# Side-chain swaps in a nanobody modelled against a DUF488 domain-containing protein

Target sequence (DUF488 domain-containing protein, possibly a single domain of it): MPSNKHSIDIAHVKDGHPPSGHAVLVDRLWPRGQRKDGAPWDEWLKAVAPTTELRKWYGHDLDKHDEFVRRYSMELEDGEPAEAFEHLRKLHQSGNLTLLTATKDLETSQAKVLAEMLS

Starting nanobody (VHH) sequence: QVQLVESGGGLVQAGGSLRLSCAASGFTSPIKKMAWYRQAPGKEREWVAAIKVKSGSAKYADSVKGRFTISRDNAKNTVYLQMNSLKPEDTAVYYCYVYSGPDYWGQGTQVTVSA

Modelled complex:
Amino acid sequence: MPSNKHSIDIAHVKDGHPPSGHAVLVDRLWPRGQRKDGAPWDEWLKAVAPTTELRKWYGHDLDKHDEFVRRYSMELEDGEPAEAFEHLRKLHQSGNLTLLTATKDLETSQAKVLAEMLS
Amino acid sequence: QVQLVESGGGLVQAGGSLRLSCAASGFTSPIKKMAWYRQAPGKEREWVAAIKVKSGSAKYADSVKGRFTISRDNAKNTVYLQMNSLKPEDTAVYYCYVYSGPDYWGQGTQVTVSA
Repeated sequence: MPSNKHSIDIAHVKDGHPPSGHAVLVDRLWPRGQRKDGAPWDEWLKAVAPTTELRKWYGHDLDKHDEFVRRYSMELEDGEPAEAFEHLRKLHQSGNLTLLTATKDLETSQAKVLAEMLS
Repeated sequence: QVQLVESGGGLVQAGGSLRLSCAASGFTSPIKKMAWYRQAPGKEREWVAAIKVKSGSAKYADSVKGRFTISRDNAKNTVYLQMNSLKPEDTAVYYCYVYSGPDYWGQGTQVTVSA
């Protein structure tokens, strides 16, 4: 696989300091209580987020994590989600990238899946 | 070669004001975002304010809203942080940050706010 010289990181929207790089919110929903003028992200890419149906089915249930990764990866293969994922790939090729989410557990989040796929 | 030159730090009494400047030069790629971060002793570096070069859109951490203003000179790659109503909690080393694909950090300038 070709190596990318730029970093990719994941972080929670409430970490108190947004990570360096171009910061992209990858949640489908605007984080509760977040004002636009204080948002730590540079852009909101809701089209790359899992469908509402997949998110509700997953419910952050660890027993479902492997199947979540498989189904989410399939959602990213065509249509608007694929275009959004390609947008992230181009951003990462052009500079350091940080994916932001309001999801409590980063390691089981869609942001982690995206970061691993882009690495 | 890329250079970030920070100035404007110092010692000030609570309630006072300071204006930080950061002049960026030597970039071969367009600057996309400029920002200020700060780090108090024993704490993680935290974001303070950011401004997007193309749109001019500015954003602020909750702890500084209404007191700090980030701005830039459109003709120069210089970013400013106007800090008003300073509190002892604002004491920190303030770092200039520039994003042009890679990211770049200044060496930092000390701001000390005494009671």

The site consisted mostly of target loops, including His17 to Gly21, Arg35 to Ala39, Trp41, Asp42, Gly95 and Asn96. Target His22 and Ala23 lay in a strand, and Leu91 and Ser94 were helical. Residues are numbered sequentially along each chain, without an antibody numbering scheme.

All structures and binding outcomes here were predicted by computer, and none was measured. Each design was made from, and compared with, the best one so far, called the parent.

## CDR1 and CDR3 at the target's loops

The first design combined p.Lys33Arg in CDR1 with p.Gly101Ser in CDR3 and was predicted to be a far worse binder. In the parent, Lys33 formed a salt bridge with target Asp42 and a hydrogen bond to the backbone of target Gly21, while Gly101 bonded backbone to backbone with target Asn96. The variant could not be placed reliably on the target. Both swaps added bulk at a bonded position, but this design could not separate their effects.

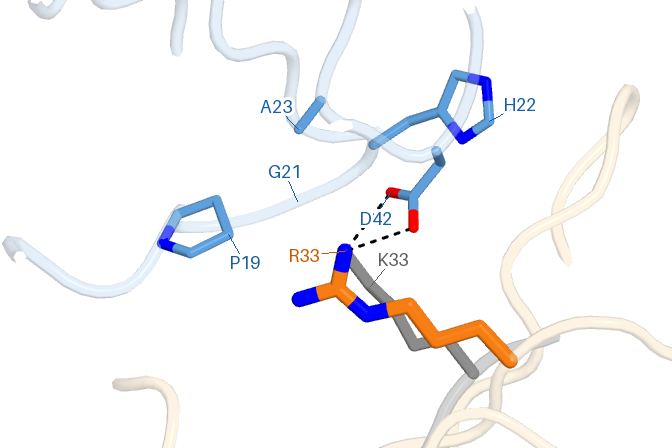
The p.Lys33Arg swap near target Gly21 and Asp42, with the old side chain in gray, the new one in orange and target residues in blue. The close-ups each come from a single predicted structure, whose polar contacts are dashed; some don't hold up in repeat predictions, and the text doesn't count them.

Once p.Asp103Glu was made in CDR3, the predicted interaction with the target was weakened. The parent's Asp103 hydrogen-bonded to target Asn96, whereas the glutamate design had no dependable binding mode. Glutamate keeps the charge but adds a methylene, so the distance from backbone to carboxylate probably mattered.

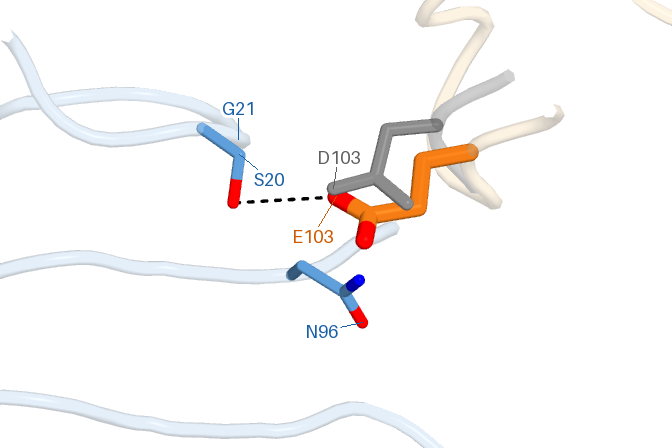
The p.Asp103Glu swap with target Ser20, Gly21 and Asn96.

The result for p.Pro102Phe, also in CDR3, was a large predicted setback. Pro102 had only grazed target His6, Gly95 and Asn96, and with phenylalanine the modelled complex became uncertain. The loss of such faint contacts hardly explained the outcome. A large aromatic ring may have been a poor fit beside these mostly polar residues.

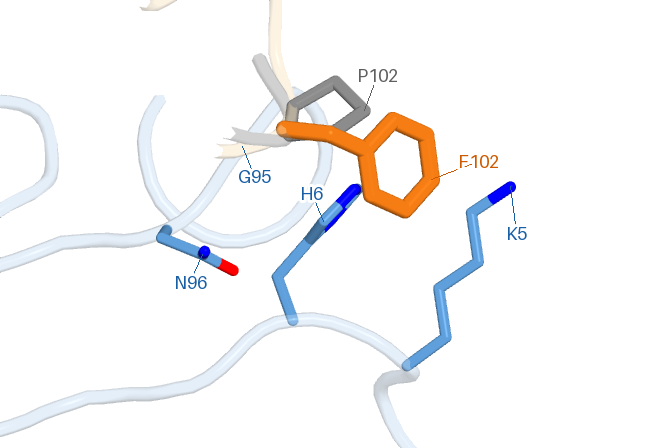
The p.Pro102Phe variant laid onto the earlier design's pose, with target Lys5, His6, Gly95 and Asn96.

The CDR3 swap p.Tyr99His gave what was probably a worse binder, by prediction. Tyr99 lay against target Gly21, His22 and Asn96 and hydrogen-bonded to the Asn96 backbone. No trustworthy arrangement emerged with histidine. Although aromatic and able to form hydrogen bonds, histidine is shorter than tyrosine and may have been unable to provide the packing and the bond together.

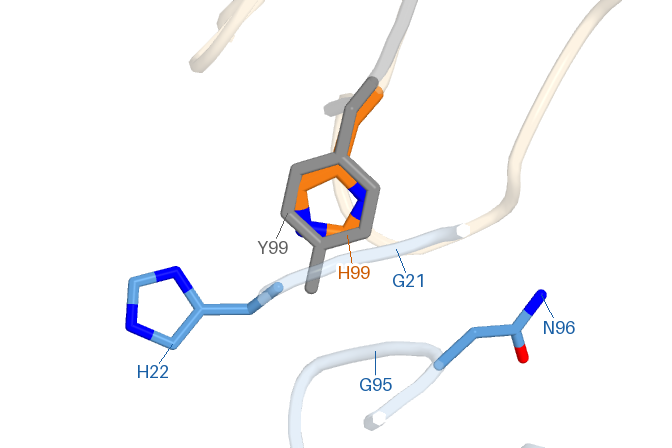
The p.Tyr99His swap with target Gly21, His22, Gly95 and Asn96.

With p.Tyr97Phe in CDR3, the modelled interaction was strengthened. Tyr97 had rested on target Ser20 and hydrogen-bonded to the backbone of target Gly21. Phenylalanine, lacking the hydroxyl, only brushed target Pro19 and Gly21. Elsewhere, binder Lys33 gained packing on target His17, binder Tyr37 on target Pro19 and binder Asp103 on target Ser20, while binder Trp47 lost its packing on target Pro18.

The benefit therefore seemed indirect: removing the hydroxyl may have let neighbouring side chains settle more closely around the target loop. This design became the parent.

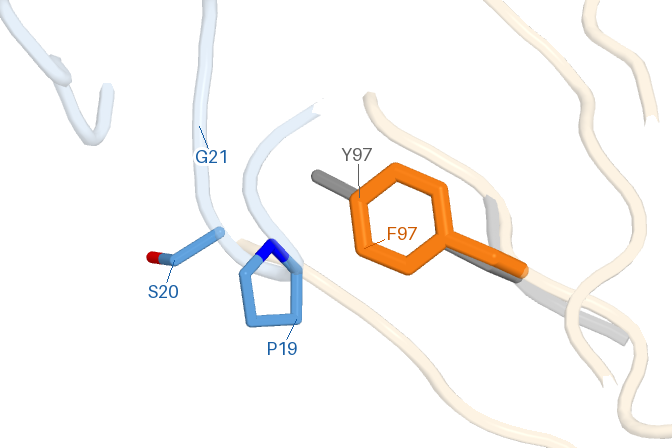
The p.Tyr97Phe swap with target Pro19, Ser20 and Gly21.

For p.Asp103Asn, the prediction was a large setback. In the new parent, Asp103 packed against and hydrogen-bonded to target Ser20 and Asn96, and also bonded to the target's Gly21 backbone. Asparagine kept the Gly21 bond and the packing on Asn96, but lost the other interactions. Binder Lys33 also came away from target His17.

Asparagine is about the size of aspartate, but it is neutral and has a hydrogen-bond donor in place of one accepting oxygen. Taken with the glutamate result, this suggested that the position needed both a carboxylate and a short reach.

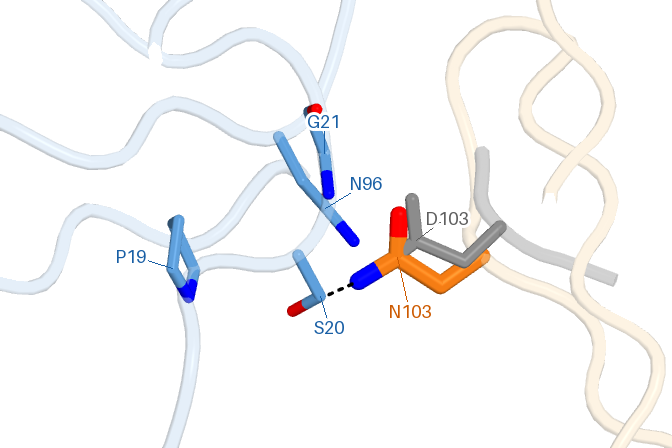
The p.Asp103Asn swap with target Pro19, Ser20, Gly21 and Asn96.

## Binder positions near target His6, Ser94 and Asp42

The design carrying p.Pro102Asp was predicted to be a better binder. Proline had made only marginal contact with target Asn96, whereas aspartate formed a hydrogen bond to target His6. A short acidic side chain is a natural partner for a histidine ring, and it plausibly suited this polar spot in a way that phenylalanine had not. The swap was carried forward.

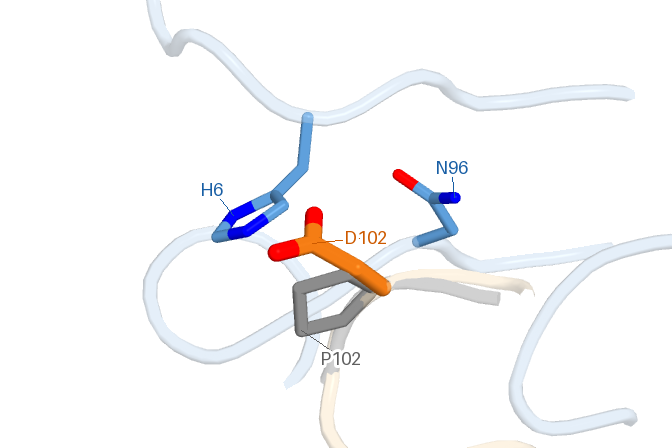
The p.Pro102Asp swap with target His6 and Asn96.

Once p.Lys32Arg in CDR1 and p.Lys52Asn in CDR2 were made together, the computed interaction was strengthened. Lys32 had scarcely reached target Ser94, but arginine, with its longer reach and broad guanidinium group, hydrogen-bonded to it. Lys52 had packed on target Asp42 and bonded to its backbone, while Asn52 made no persistent contact with the target.

The pair thus gained a bond in one place and gave up contact in another. Neither swap was tested alone, so neither could be given the credit. Both passed into the new parent.

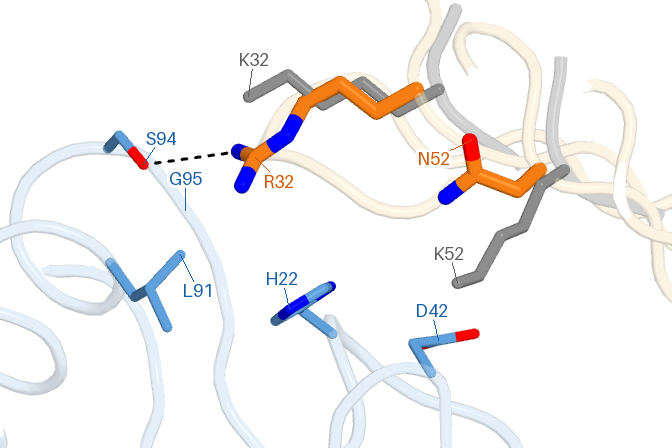
The p.Lys32Arg and p.Lys52Asn swaps with target His22, Asp42, Leu91, Ser94 and Gly95.

Made alone, p.Lys33Arg amounted to a large predicted setback. Arginine kept the salt bridge with target Asp42 and the bond to the target's Gly21 backbone. However, it packed on target Pro19, where lysine had packed on His17 and Asp42, and the nanobody sat differently on the target. The bulkier guanidinium may have been able to keep those bonds only in a less favorable orientation. Positive charge alone was apparently not enough.

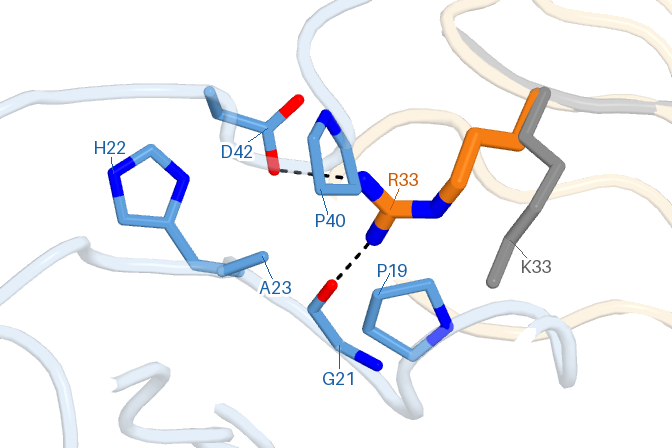
The p.Lys33Arg swap with the old binder laid onto the new pose, showing target Pro19, Gly21, His22 and Asp42.

## The surface around target Gly21 and Asn96

The combination of p.Tyr99Glu and p.Gly101Arg was expected to be a far worse binder. The parent used Tyr99 to cover target Gly21, His22 and Asn96, and both Tyr99 and Gly101 to bond to the Asn96 backbone. The variant had no well-defined position on the target. It replaced a flat ring with an acid and put a long basic side chain where there had been none, and either change could have been responsible.

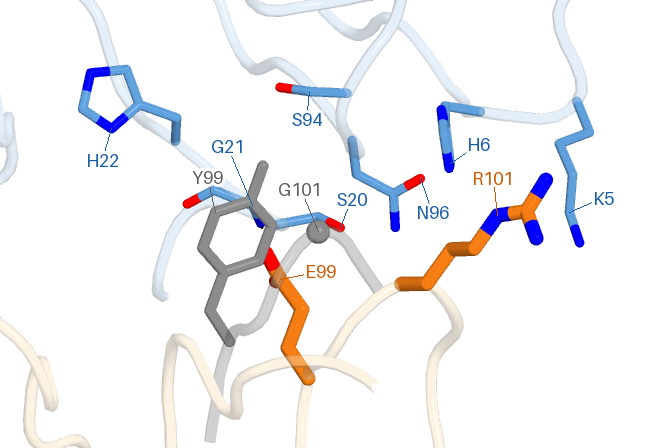
The p.Tyr99Glu and p.Gly101Arg swaps with target His6, Gly21, His22, Ser94 and Asn96.

After p.Asp103Tyr, the modelled interaction was severely undermined. Aspartate had linked target Ser20, Gly21 and Asn96 through hydrogen bonds, and no reliable complex was obtained with tyrosine. A long, neutral phenol offered neither the charge nor the compact size that the glutamate and asparagine designs had pointed to.

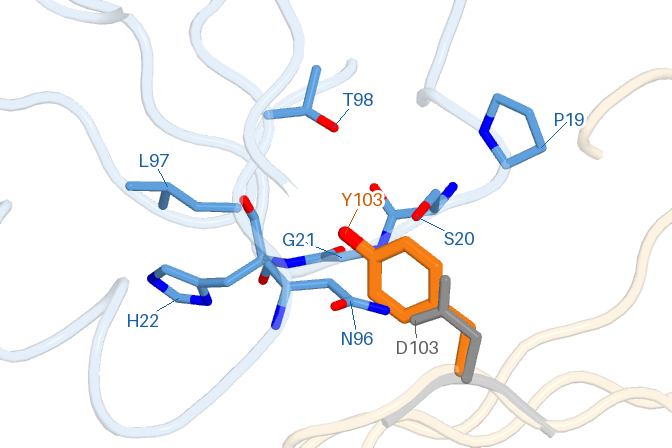
The p.Asp103Tyr variant laid onto the earlier design's pose, with target Ser20, Gly21, Asn96 and Thr98.

For p.Tyr99Leu with p.Gly101Thr, the computed result was a large setback. Both original residues bonded to the backbone of target Asn96, and the variant could not be docked with any certainty. Leucine has no side-chain group for hydrogen bonding, and the branched threonine restricts a backbone that glycine leaves flexible. Their individual shares of the loss could not be read from this design.

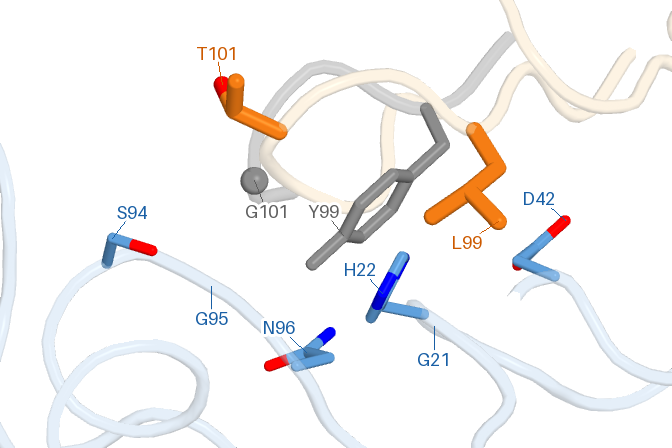
The p.Tyr99Leu and p.Gly101Thr swaps with target Gly21, His22, Gly95 and Asn96.

The pair p.Gly101Ser and p.Asp102Asn was predicted to give a far worse binder. In the parent, these adjacent residues held the backbone of target Asn96 and target His6, respectively. With a side chain added at the first and the charge removed from the second, the binding mode was unresolved. The paired change did not establish whether position 102 needed its charge.

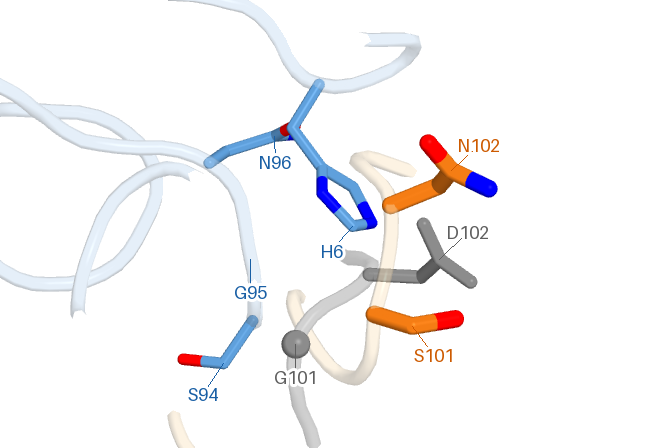
The p.Gly101Ser and p.Asp102Asn swaps with target His6, Ser94, Gly95 and Asn96.

Once p.Phe97Tyr and p.Tyr99Trp were introduced, the predicted interaction was greatly weakened. Phe97 had lightly touched target Pro19, Ser20 and Gly21, while Tyr99 supplied packing and its bond to the target's Asn96 backbone. No credible placement was found for the variant.

The first swap reversed an earlier gain, although the starting design had formed an interface with Tyr97. The larger indole at position 99, which lacks tyrosine's hydroxyl, may therefore have contributed, but it was not tested alone.

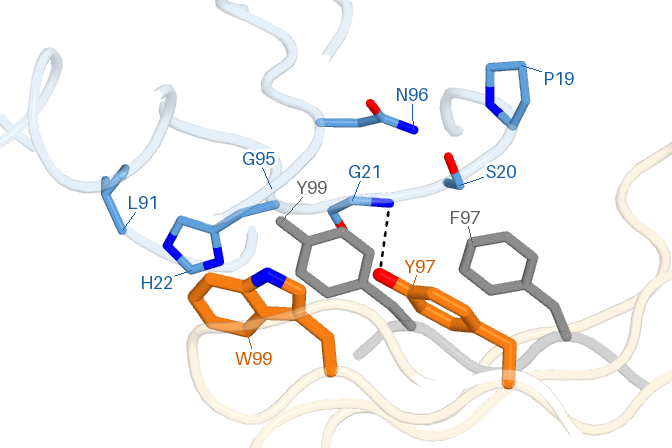
The p.Phe97Tyr and p.Tyr99Trp swaps with target Pro19, Ser20, Gly21, His22 and Asn96.

On its own, p.Gly101Ser was a large predicted setback. Glycine bonded to target Asn96 through its backbone, a bond that serine could in principle also make, yet the modelled complex became unreliable. Glycine probably allowed a backbone conformation or a close approach that even a small side chain obstructed. This reading fitted the paired designs with serine, threonine or arginine here, and it meant that their losses could not be pinned on the accompanying swaps.

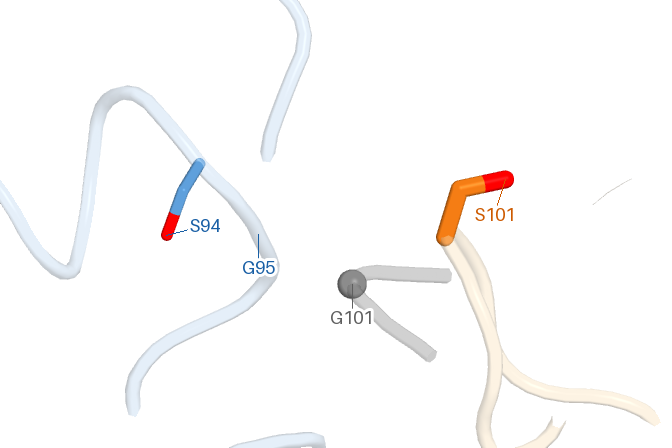
The p.Gly101Ser swap with target Ser94 and Gly95.

## Binder side chains flanking target Gly21 and His22

The design with p.Lys33Tyr was, by prediction, a far worse binder. Lys33 packed on target His17 and Asp42, bonded to the target's Gly21 backbone and paired its charge with Asp42. The tyrosine design found no convincing orientation. A rigid, neutral ring cannot form that salt bridge, and together with the arginine result this suggested a need for a slender, positively charged side chain.

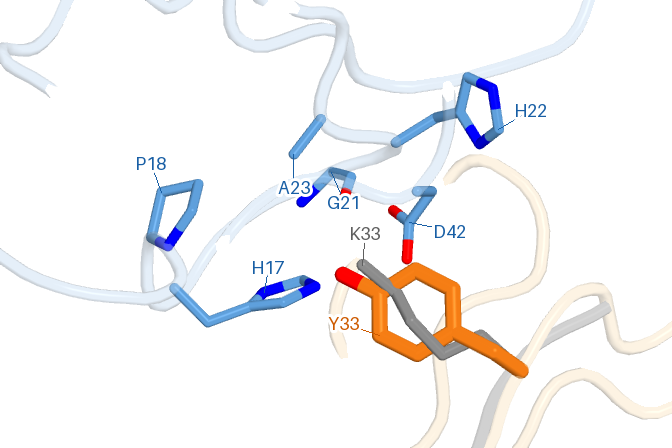
The p.Lys33Tyr variant laid onto the earlier design's pose, with target His17, Gly21, His22 and Asp42.

With p.Tyr99Leu alone, the computed interaction was severely undermined. The parent's ring packing on target Gly21, His22 and Asn96, and its bond to the Asn96 backbone, gave way to an ill-defined complex. Leucine was thus damaging even without threonine at position 101. Hydrophobicity apparently could not stand in for a flat ring with a polar tip.

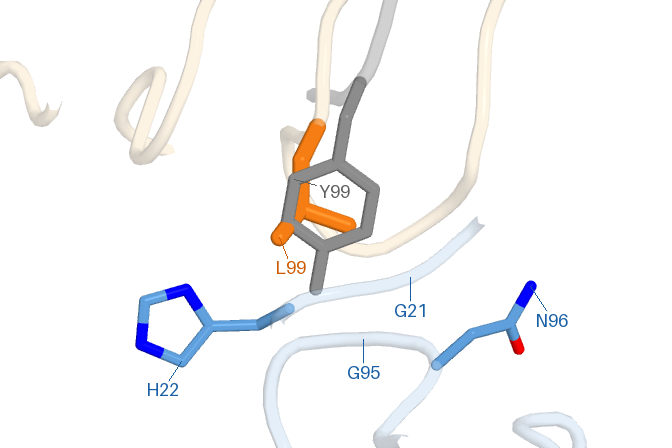
The p.Tyr99Leu swap with target Gly21, His22, Gly95 and Asn96.

The outcome for p.Tyr99Lys was a large predicted setback. Lysine has the length and the hydrogen-bond donor to imitate tyrosine's bond to the target's Asn96 backbone, but the variant could not be positioned reliably. Its flexible, charged chain offers no flat face to target Gly21 and His22. Across the swaps at this position, tyrosine's particular combination of ring, reach and hydroxyl seemed to matter.

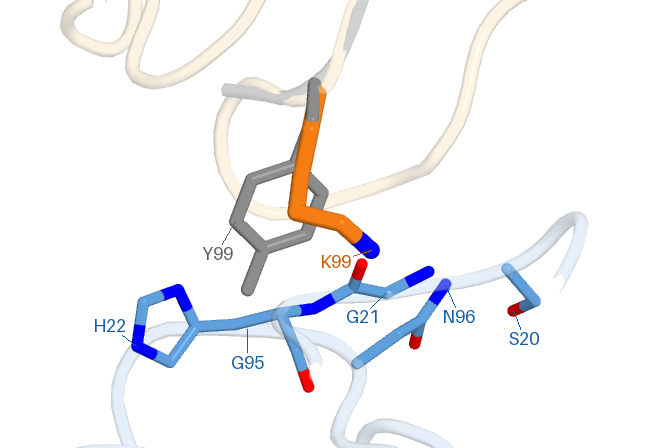
The p.Tyr99Lys variant laid onto the earlier design's pose, with target Ser20, Gly21, His22 and Asn96.

## The complete interface

The best design overall carried p.Lys32Arg, p.Lys52Asn, p.Tyr97Phe and p.Pro102Asp. It was predicted to bind far better than the starting nanobody, and its interface was modelled with confidence.

Final nanobody sequence: QVQLVESGGGLVQAGGSLRLSCAASGFTSPIRKMAWYRQAPGKEREWVAAINVKSGSAKYADSVKGRFTISRDNAKNTVYLQMNSLKPEDTAVYYCFVYSGDDYWGQGTQVTVSA

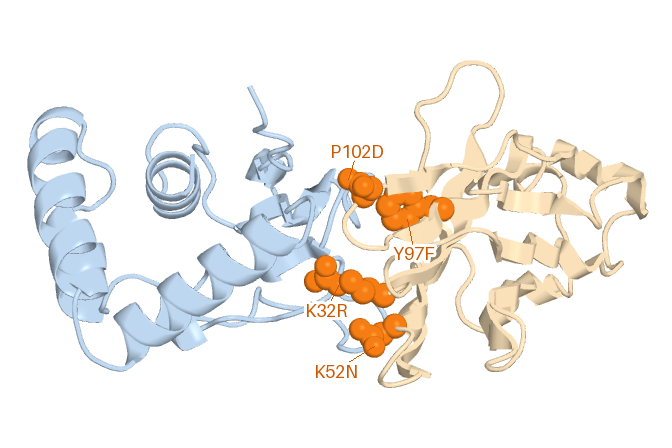
The whole final complex, with the target in pale blue, the binder in pale orange and side chains that differ from the start as orange spheres.

Several unchanged binder residues supported this interface. Tyr37 bonded to the backbone of target Pro18 and, like Trp105, packed on target Pro19, while Trp47 rested on target His17 and Gly38. Lys59 bonded to the backbone of target Trp41, and the Tyr60 backbone bonded to target Arg35 and Asp37. Asp62 and Lys65 formed salt bridges with target Arg35 and Asp37, respectively. None of these positions was varied, so their preferences remained untested.

The predictions favored a binder that met the target's exposed loop backbone with closely fitted side chains. Binder positions 33, 99, 101 and 103 appeared to carry the interface. They called for lysine at 33 to link target Gly21 and Asp42, tyrosine at 99 to lie across Gly21, His22 and Asn96, glycine at 101 against the Asn96 backbone, and aspartate at 103 between Ser20 and Asn96. Around this core, the predictions favored phenylalanine over tyrosine at 97, aspartate at 102 facing target His6, and arginine at 32 paired with asparagine at 52.

The changes to avoid, on these predictions, were any side chain at 101, a bulky ring at 33, 102 or 103, and replacement of Tyr99. Even the conservative swaps of lysine to arginine at 33, and of aspartate to glutamate or asparagine at 103, were disfavored.